Side-chain replacements in a nanobody directed at PTS glucose/sucrose transporter subunit IIB

The target was the bacterial PTS glucose/sucrose transporter subunit IIB.

Target sequence: MEENAPYVLEALGGAENIVSVDACITRLRVEVKDTSKVQKTRFKELGAVGVMEVGKGIQVIYGAKADAYKQQINKILGR

Starting nanobody, numbered sequentially along the chain: QVQLQESGGGLVQPGGSLRLSCAASGTGSRLYSMGWYRQAPGKERELVASIFLDGRLEYAESVEGRFTISRDNVKNTLYLQMNSLKPEDTAMYYCRDDLRGSWGQGTQVTVSS

Here is the predicted structure of the unmutated complex.
């Protein structure tokens, strides 16, 4: 269980800011409605190796934990 | 889906106190970032107090020093202690899960002599 998943969702701007959540092997990939609501500086303290913004996409580098974060965030969102 | 139920509202004289409760139930009833909001007749709904995931608290200027937000993570219950109540505090009070965007149904607070 990734204990930081609620904090990651908070740093992404909460449920109202989330369009989609996906994961690849090393990255949590999130499309958001408003990137200014994303607290990009918080992800390192939440265990991320790095974070990138591309358009409305936020990629958070969690390595092997990426899929677990996807699943736990979707559980919190009820998706 | 989290379900939020407020209680503790009522009629109170100016200067009085009330404690509002918001019980979370249903799937995912754990409390995350939470807030109390209020709406007086003819006005827009406004934030009263927030408690964030890390426990940081924020209050509207109009209630700071008089109201206290707190939560009990064992009972999954959010509280608003309202002291030194004024007629302008009269409103429907709503609990909200600020992380997930869910609202309670509201509880009426009326401050009148």
């Amino acid at each position: 269980m990734e204990e930081n998943a609620p904090y990651v969702l908070e740093a992404l701007g909460g449920a109202e800011n989330i369009v989609s959540v996906d994961a690849c092997i090393t990255r949590l990939r999130v499309e958001v409605k408003d990137t200014s609501k994303v607290q990009k500086t918080r992800f390192k303290e939440l265990g991320a190796v790095g974070v990138m913004e591309v358009g409305k996409g936020i990629q958070v580098i969690y390595g092997a934990k990426a899929d677990a974060y996807k699943q736990q965030i979707n559980k919190i969102l009820g998706r | 889906q989290v379900q939020l139920q407020e209680s503790g509202g009522g009629l109170v004289q100016p200067g009085g106190s009330l404690r509002l409760s918001c019980a979370a139930s249903g799937t995912g009833s754990r409390l995350y970032s939470m807030g109390w909001y209020r709406q007086a007749p003819g006005k827009e709904r406004e934030l009263v107090a927030s408690i964030f995931l890390d426990g940081r608290l924020e209050y509207a200027e109009s209630v700071e020093g008089r109201f206290t937000i707190s939560r009990d993570n064992v009972k999954n219950t959010l509280y608003l202690q309202m002291n030194s109540l004024k007629p302008e505090d009269t409103a429907m009070y709503y609990c909200r899960d600020d992380l997930r965007g869910s609202w309670g149904q509201g509880t009426q607070v009326t401050v009148s002599s």

All structures and binding effects below were computed and would need to be confirmed by experiment.

In step 1, the interface after Y32G+L53I was predicted to be far less stable than that of the starting design, which remained the template. Binder Tyr32, in CDR1, had rested against target Pro6 and Ile76, and binder Leu53, in CDR2, against target Pro6, Tyr7 and Glu10. The variant could not be placed reliably. Removing the ring may have uncovered a nonpolar patch, although neither replacement was tested alone.

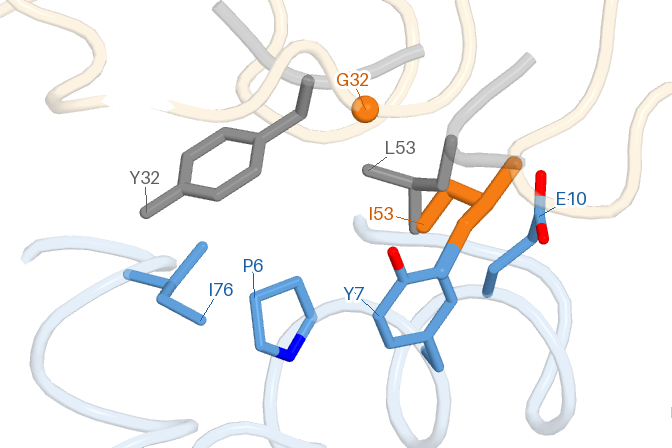
Y32G+L53I beside target Pro6, Tyr7, Glu10 and Ile76, with old side chains in gray, new ones in orange and target residues in blue. Dashes in these pictures mark polar contacts in a single prediction; only those that persist from model to model count as bonds in the text.

In step 2, S33W+L53I yielded a binder expected to grip the target more firmly, and it became the template. Binder Ser33 had hydrogen-bonded to target Glu10, whereas Trp33 lay across Glu10 and the target's loop residues Gly13 and Gly14. Glycines leave their backbone exposed, which plausibly suited a broad, flat ring. Binder Ile53 kept the leucine's partners and added a backbone hydrogen bond to target Glu10, while packing against target Ile76 passed from binder Tyr32 and Arg100 to Leu99. Either replacement could have supplied the gain.

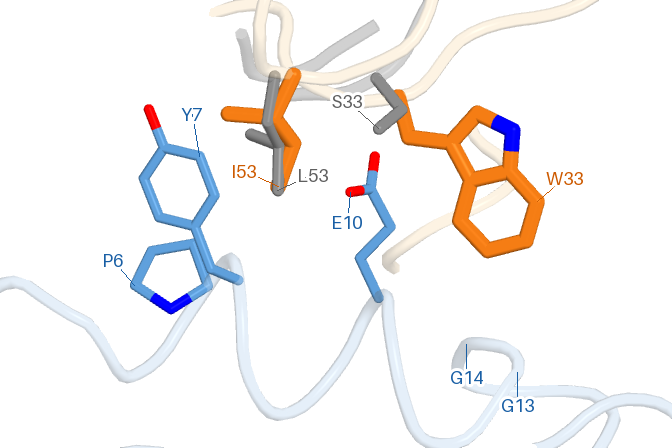
S33W+L53I beside target Pro6, Tyr7, Glu10, Gly13 and Gly14.

Modelling L99R in step 3 suggested far poorer binding. Binder Leu99, in CDR3, had nestled among target Pro6, Leu9, Glu10 and Ile76, its backbone hydrogen-bonded to that of target Ala15. Arginine gave no dependable complex, probably because this largely nonpolar site could not accommodate a long, charged side chain.

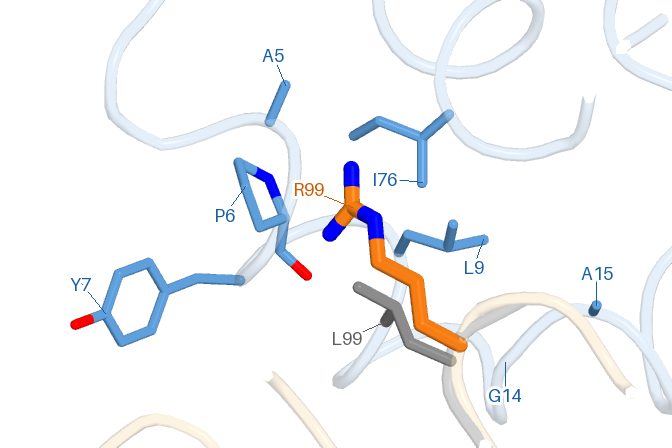
L99R overlaid on the template's pose, with target Pro6, Leu9, Ala15 and Ile76 among the residues drawn.

Following R96V in step 4, the binder was predicted to bind far less tightly. Its CDR3 residue Arg96 had lain against target Glu16 and formed a salt bridge with it. Valine offers neither the reach nor the charge, and the lack of a credible binding mode suggested that this pairing helped position the nanobody.

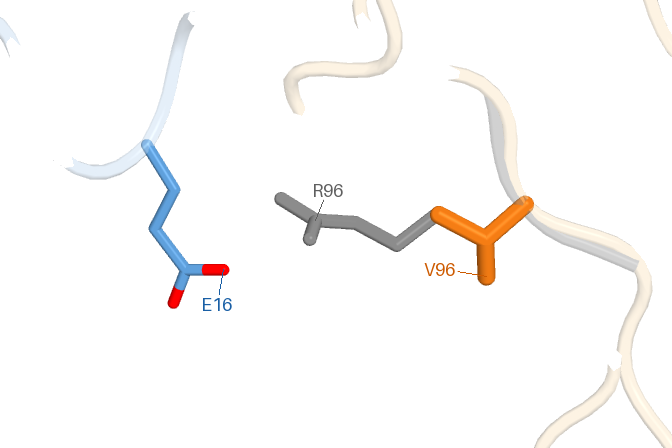
R96V overlaid on the template's pose beside target Glu16.

In step 5, the modelled interface after F52Y+G101L was far less stable, and its geometry was uncertain. Binder Phe52 had leaned on target Glu10, and binder Gly101 had only grazed target Ala15. The added hydroxyl or the leucine's bulk may have crowded the site, but their effects could not be separated.

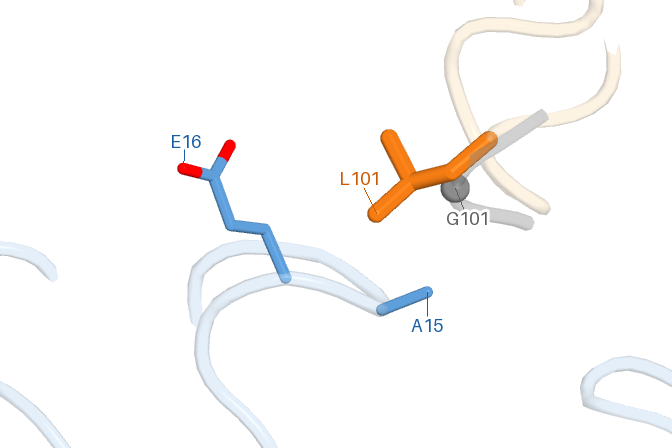
G101L beside target Ala15 and Glu16.

In step 6, R30S+I53L yielded a binder with a far weaker predicted grip and no well-defined placement. Binder Arg30 had made no lasting contact with the target, whereas Ile53 had covered target Pro6, Tyr7 and Glu10. Isoleucine branches closer to the backbone than leucine and may have fitted this helix better, though an indirect role for Arg30 remained possible.

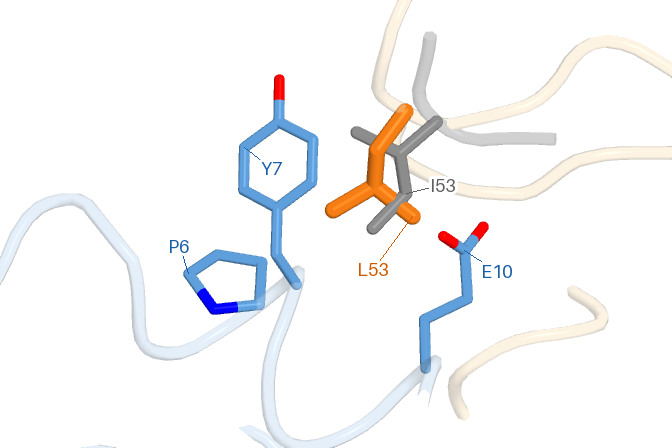
I53L beside target Pro6, Tyr7 and Glu10.

Modelling G28D+Y32W in step 7 suggested better binding, and both replacements entered the template. Binder Tyr32 had been resting on target Pro6 alone, while Trp32 also reached target Ile76. Binder position 28 had no persistent contact before or after. Wider coverage of the nonpolar patch by the larger ring was the likelier explanation, but it was not isolated.

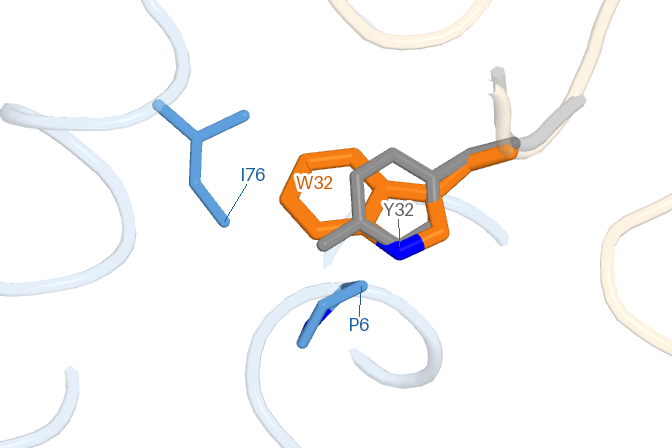
Y32W beside target Pro6 and Ile76.

Following F52Y+I53R in step 8, the binder was expected to bind far less tightly. Binder Phe52 and Ile53 had both met target Glu10, with Ile53 also covering target Pro6 and Tyr7. Although arginine can pair with glutamate, no convincing complex emerged. Loss of compact nonpolar packing, the tyrosine hydroxyl, or both could have been responsible.

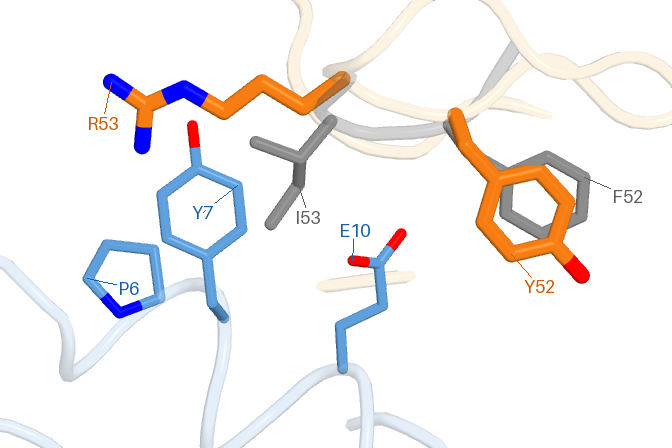
F52Y+I53R beside target Pro6, Tyr7 and Glu10.

In step 9, the interface after R100G was computed to be far less stable, with no reliable arrangement of the chains. Binder Arg100 had only brushed target Ala15 and Ile76, so its contacts did not explain the loss. Glycine may have loosened CDR3 next to binder Leu99.

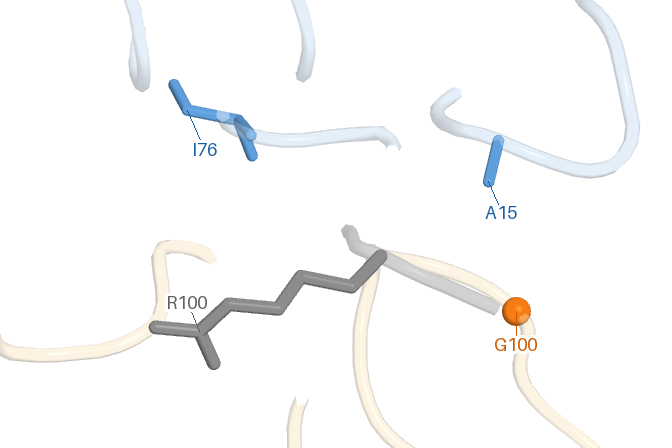
R100G overlaid on the template's pose beside target Ala15 and Ile76.

In step 10, R100E yielded a binder predicted to grip far less firmly, again without a trustworthy placement. Added flexibility could not account for both glycine and glutamate. Binder Arg100 may instead have supported the loop's shape or supplied useful positive charge near a site bearing target Glu10 and Glu16.

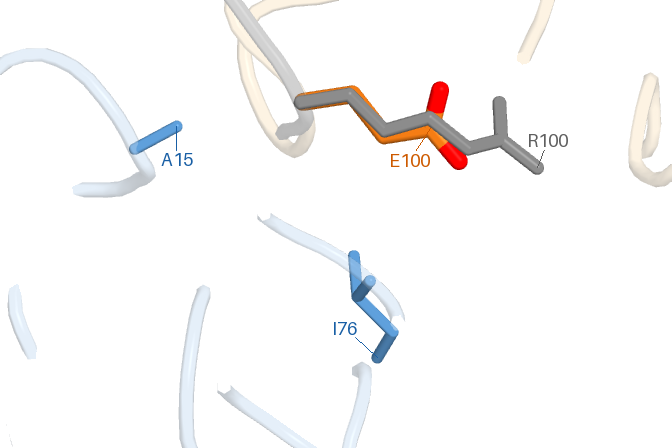
R100E beside target Ala15 and Ile76.

Modelling W32F+W33T in step 11 suggested poorer binding. Binder Phe32 still reached target Pro6 and Ile76, while Thr33 exchanged the tryptophan's coverage of target Glu10, Gly13 and Gly14 for a hydrogen bond to Glu10. That glutamate also lost its packing with binder Phe52 and its hydrogen bond to the binder's Ile53 backbone. As in step 2, a broad ring seemed preferable to a small hydroxyl residue at position 33, though Phe32 may have contributed.

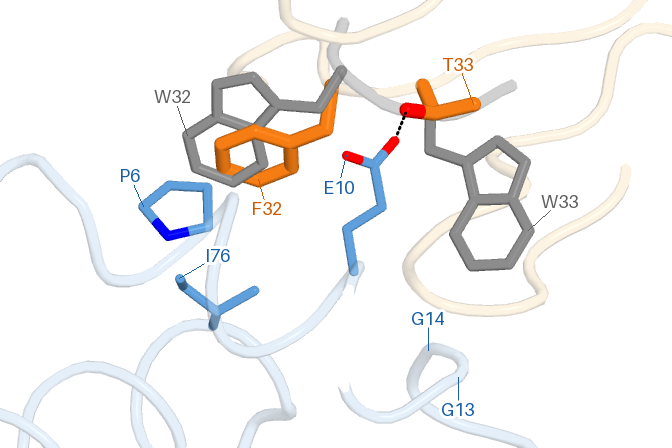
W32F+W33T beside target Pro6, Glu10, Gly13, Gly14 and Ile76.

Following I53M in step 12, the binder was predicted to bind far less tightly. Its Met53 retained the contacts with target Pro6, Tyr7 and Glu10, including the backbone hydrogen bond, but neighboring Phe52 no longer pressed against the glutamate. This modest change only partly explained so large a loss; the stiffer isoleucine perhaps held CDR2 in shape.

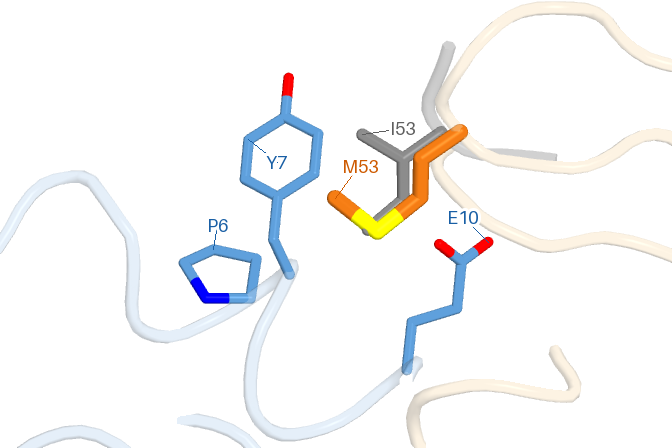
I53M beside target Pro6, Tyr7 and Glu10.

In step 13, the predicted interface after L99Y was far less stable and could not be defined with confidence. Tyrosine was probably too large, or too polar at its tip, for the space binder Leu99 had filled among target Pro6, Leu9, Glu10 and Ile76.

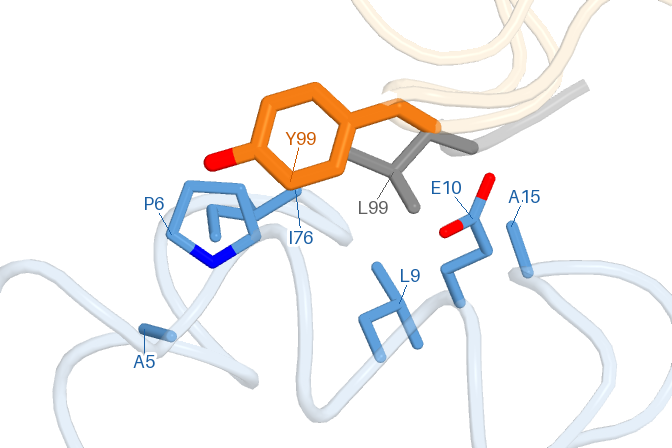
L99Y beside target Ala5, Pro6, Leu9, Glu10, Ala15 and Ile76.

In step 14, D98G yielded a binder expected to grip about as firmly as the template, which was retained. Binder Asp98 had made only glancing contact with target Gly14 and Ala15, whereas Gly98 formed a hydrogen bond between its backbone and that of Ala15. Glycine's flexibility may have offset any benefit.

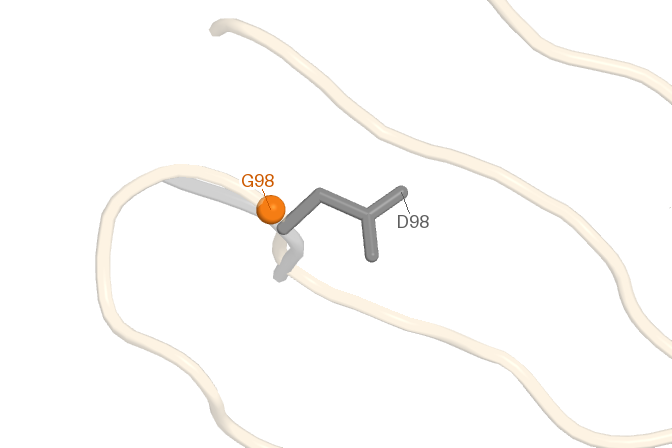
D98G, with no target residue close enough to be drawn.

Modelling W33Q+L99F in step 15 suggested far poorer binding and gave no dependable complex. Glutamine removed the binder's ring from target Glu10, Gly13 and Gly14, while phenylalanine brought a rigid ring to the position facing target Pro6, Leu9 and Ile76. Either change might have been enough.

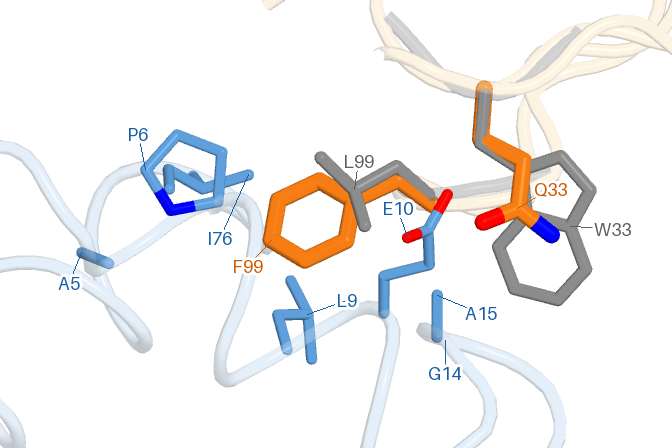
W33Q+L99F overlaid on the template's pose, with target Pro6, Leu9, Glu10, Gly14 and Ile76 among the residues drawn.

Following L99E in step 16, the binder was expected to bind far less tightly, and its position became uncertain. In the leucine's place, a carboxylate would have faced nonpolar residues and the like charge of target Glu10. Together with the earlier replacements, this pointed to a site selective for both shape and hydrophobicity.

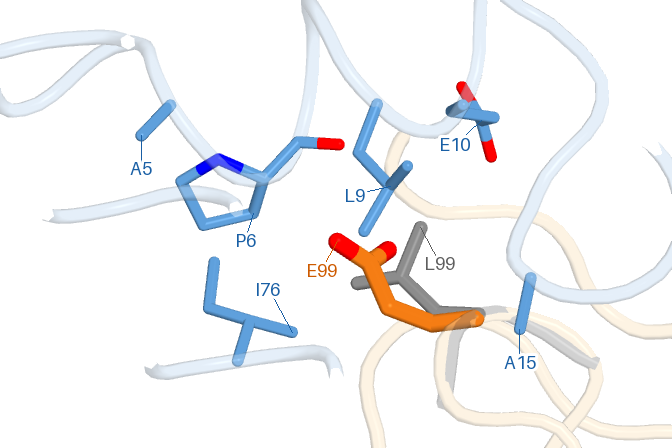
L99E overlaid on the template's pose beside target Ala5, Pro6, Leu9, Glu10, Ala15 and Ile76.

In step 17, the computed interface after F52A+I53L was far less stable. Binder Ala52 scarcely reached target Glu10, on which the phenyl ring had rested, while binder Leu53 preserved the isoleucine's contacts. The missing ring was the visible difference, but I53L had also accompanied the loss in step 6 and could have shared responsibility.

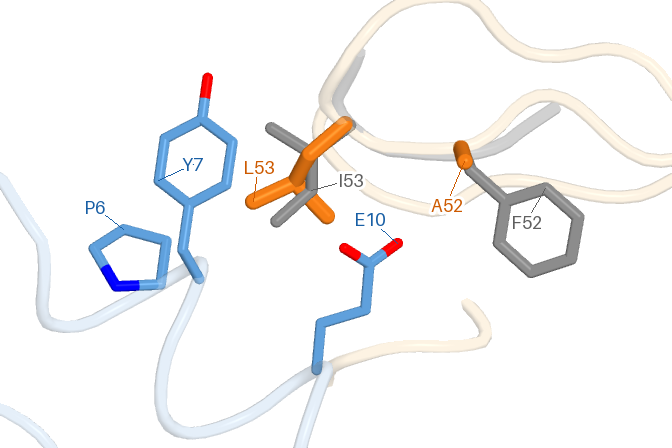
F52A+I53L beside target Pro6, Tyr7 and Glu10.

In step 18, D98L yielded a binder predicted to grip more firmly, and it became the template. Where binder Asp98 had skimmed target Gly14 and Ala15, the Leu98 backbone hydrogen-bonded to that of Ala15. Glycine had made the same bond without a gain, so the bond alone was not the explanation. Leucine may have removed an unhelpful negative charge while keeping the loop ordered.

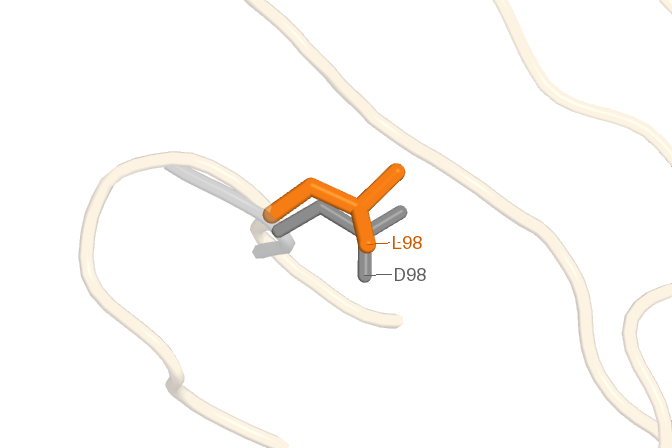
D98L, with no target residue close enough to be drawn.

Modelling R56L+G101L in step 19 suggested far poorer binding, with no credible binding mode. Binder Arg56 had sat near target Arg42, so removing its charge might have eased repulsion. As in step 5, however, leucine also displaced binder Gly101 beside target Ala15. A need for glycine there would fit both results, although G101L was never tested alone.

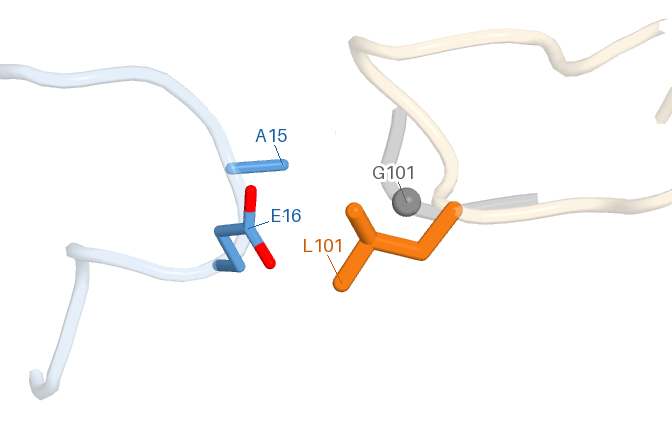
G101L beside target Ala15 and Glu16.

The best design was that of step 18, carrying G28D+Y32W+S33W+L53I+D98L. It was predicted to bind far better than the starting nanobody, through a confidently modelled interface.

Final sequence: QVQLQESGGGLVQPGGSLRLSCAASGTDSRLWWMGWYRQAPGKERELVASIFIDGRLEYAESVEGRFTISRDNVKNTLYLQMNSLKPEDTAMYYCRDLLRGSWGQGTQVTVSS

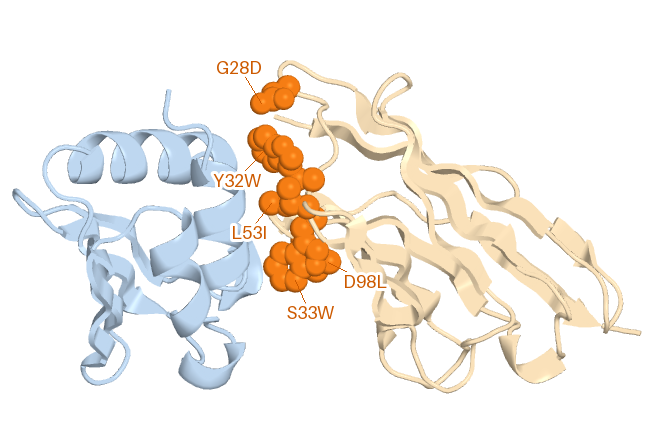
The final complex, with the target in pale blue, the binder in pale orange and side chains differing from the start as orange spheres.

Overall, the predictions favored a binder that covered the target's helical surface and adjoining glycine loop with closely fitting nonpolar side chains. In CDR1, this meant tryptophan at position 32 over target Pro6 and Ile76, and at position 33 over target Glu10, Gly13 and Gly14. In CDR2, it meant Phe52 against target Glu10 and the branched Ile53 against target Pro6, Tyr7 and Glu10. In CDR3, it meant Arg96 paired with target Glu16, Leu99 seated by target Pro6 and Leu9, and the backbones of Leu98 and Leu99 bonded to target Ala15. The predictions disfavored charged or aromatic residues at binder position 99, methionine at 53, and the loss of Arg96 or Arg100, despite the latter's slight contact. On the weaker evidence of paired replacements, they also disfavored smaller residues at 32 and 33, tyrosine or alanine at 52, leucine or arginine at 53, and leucine at 101.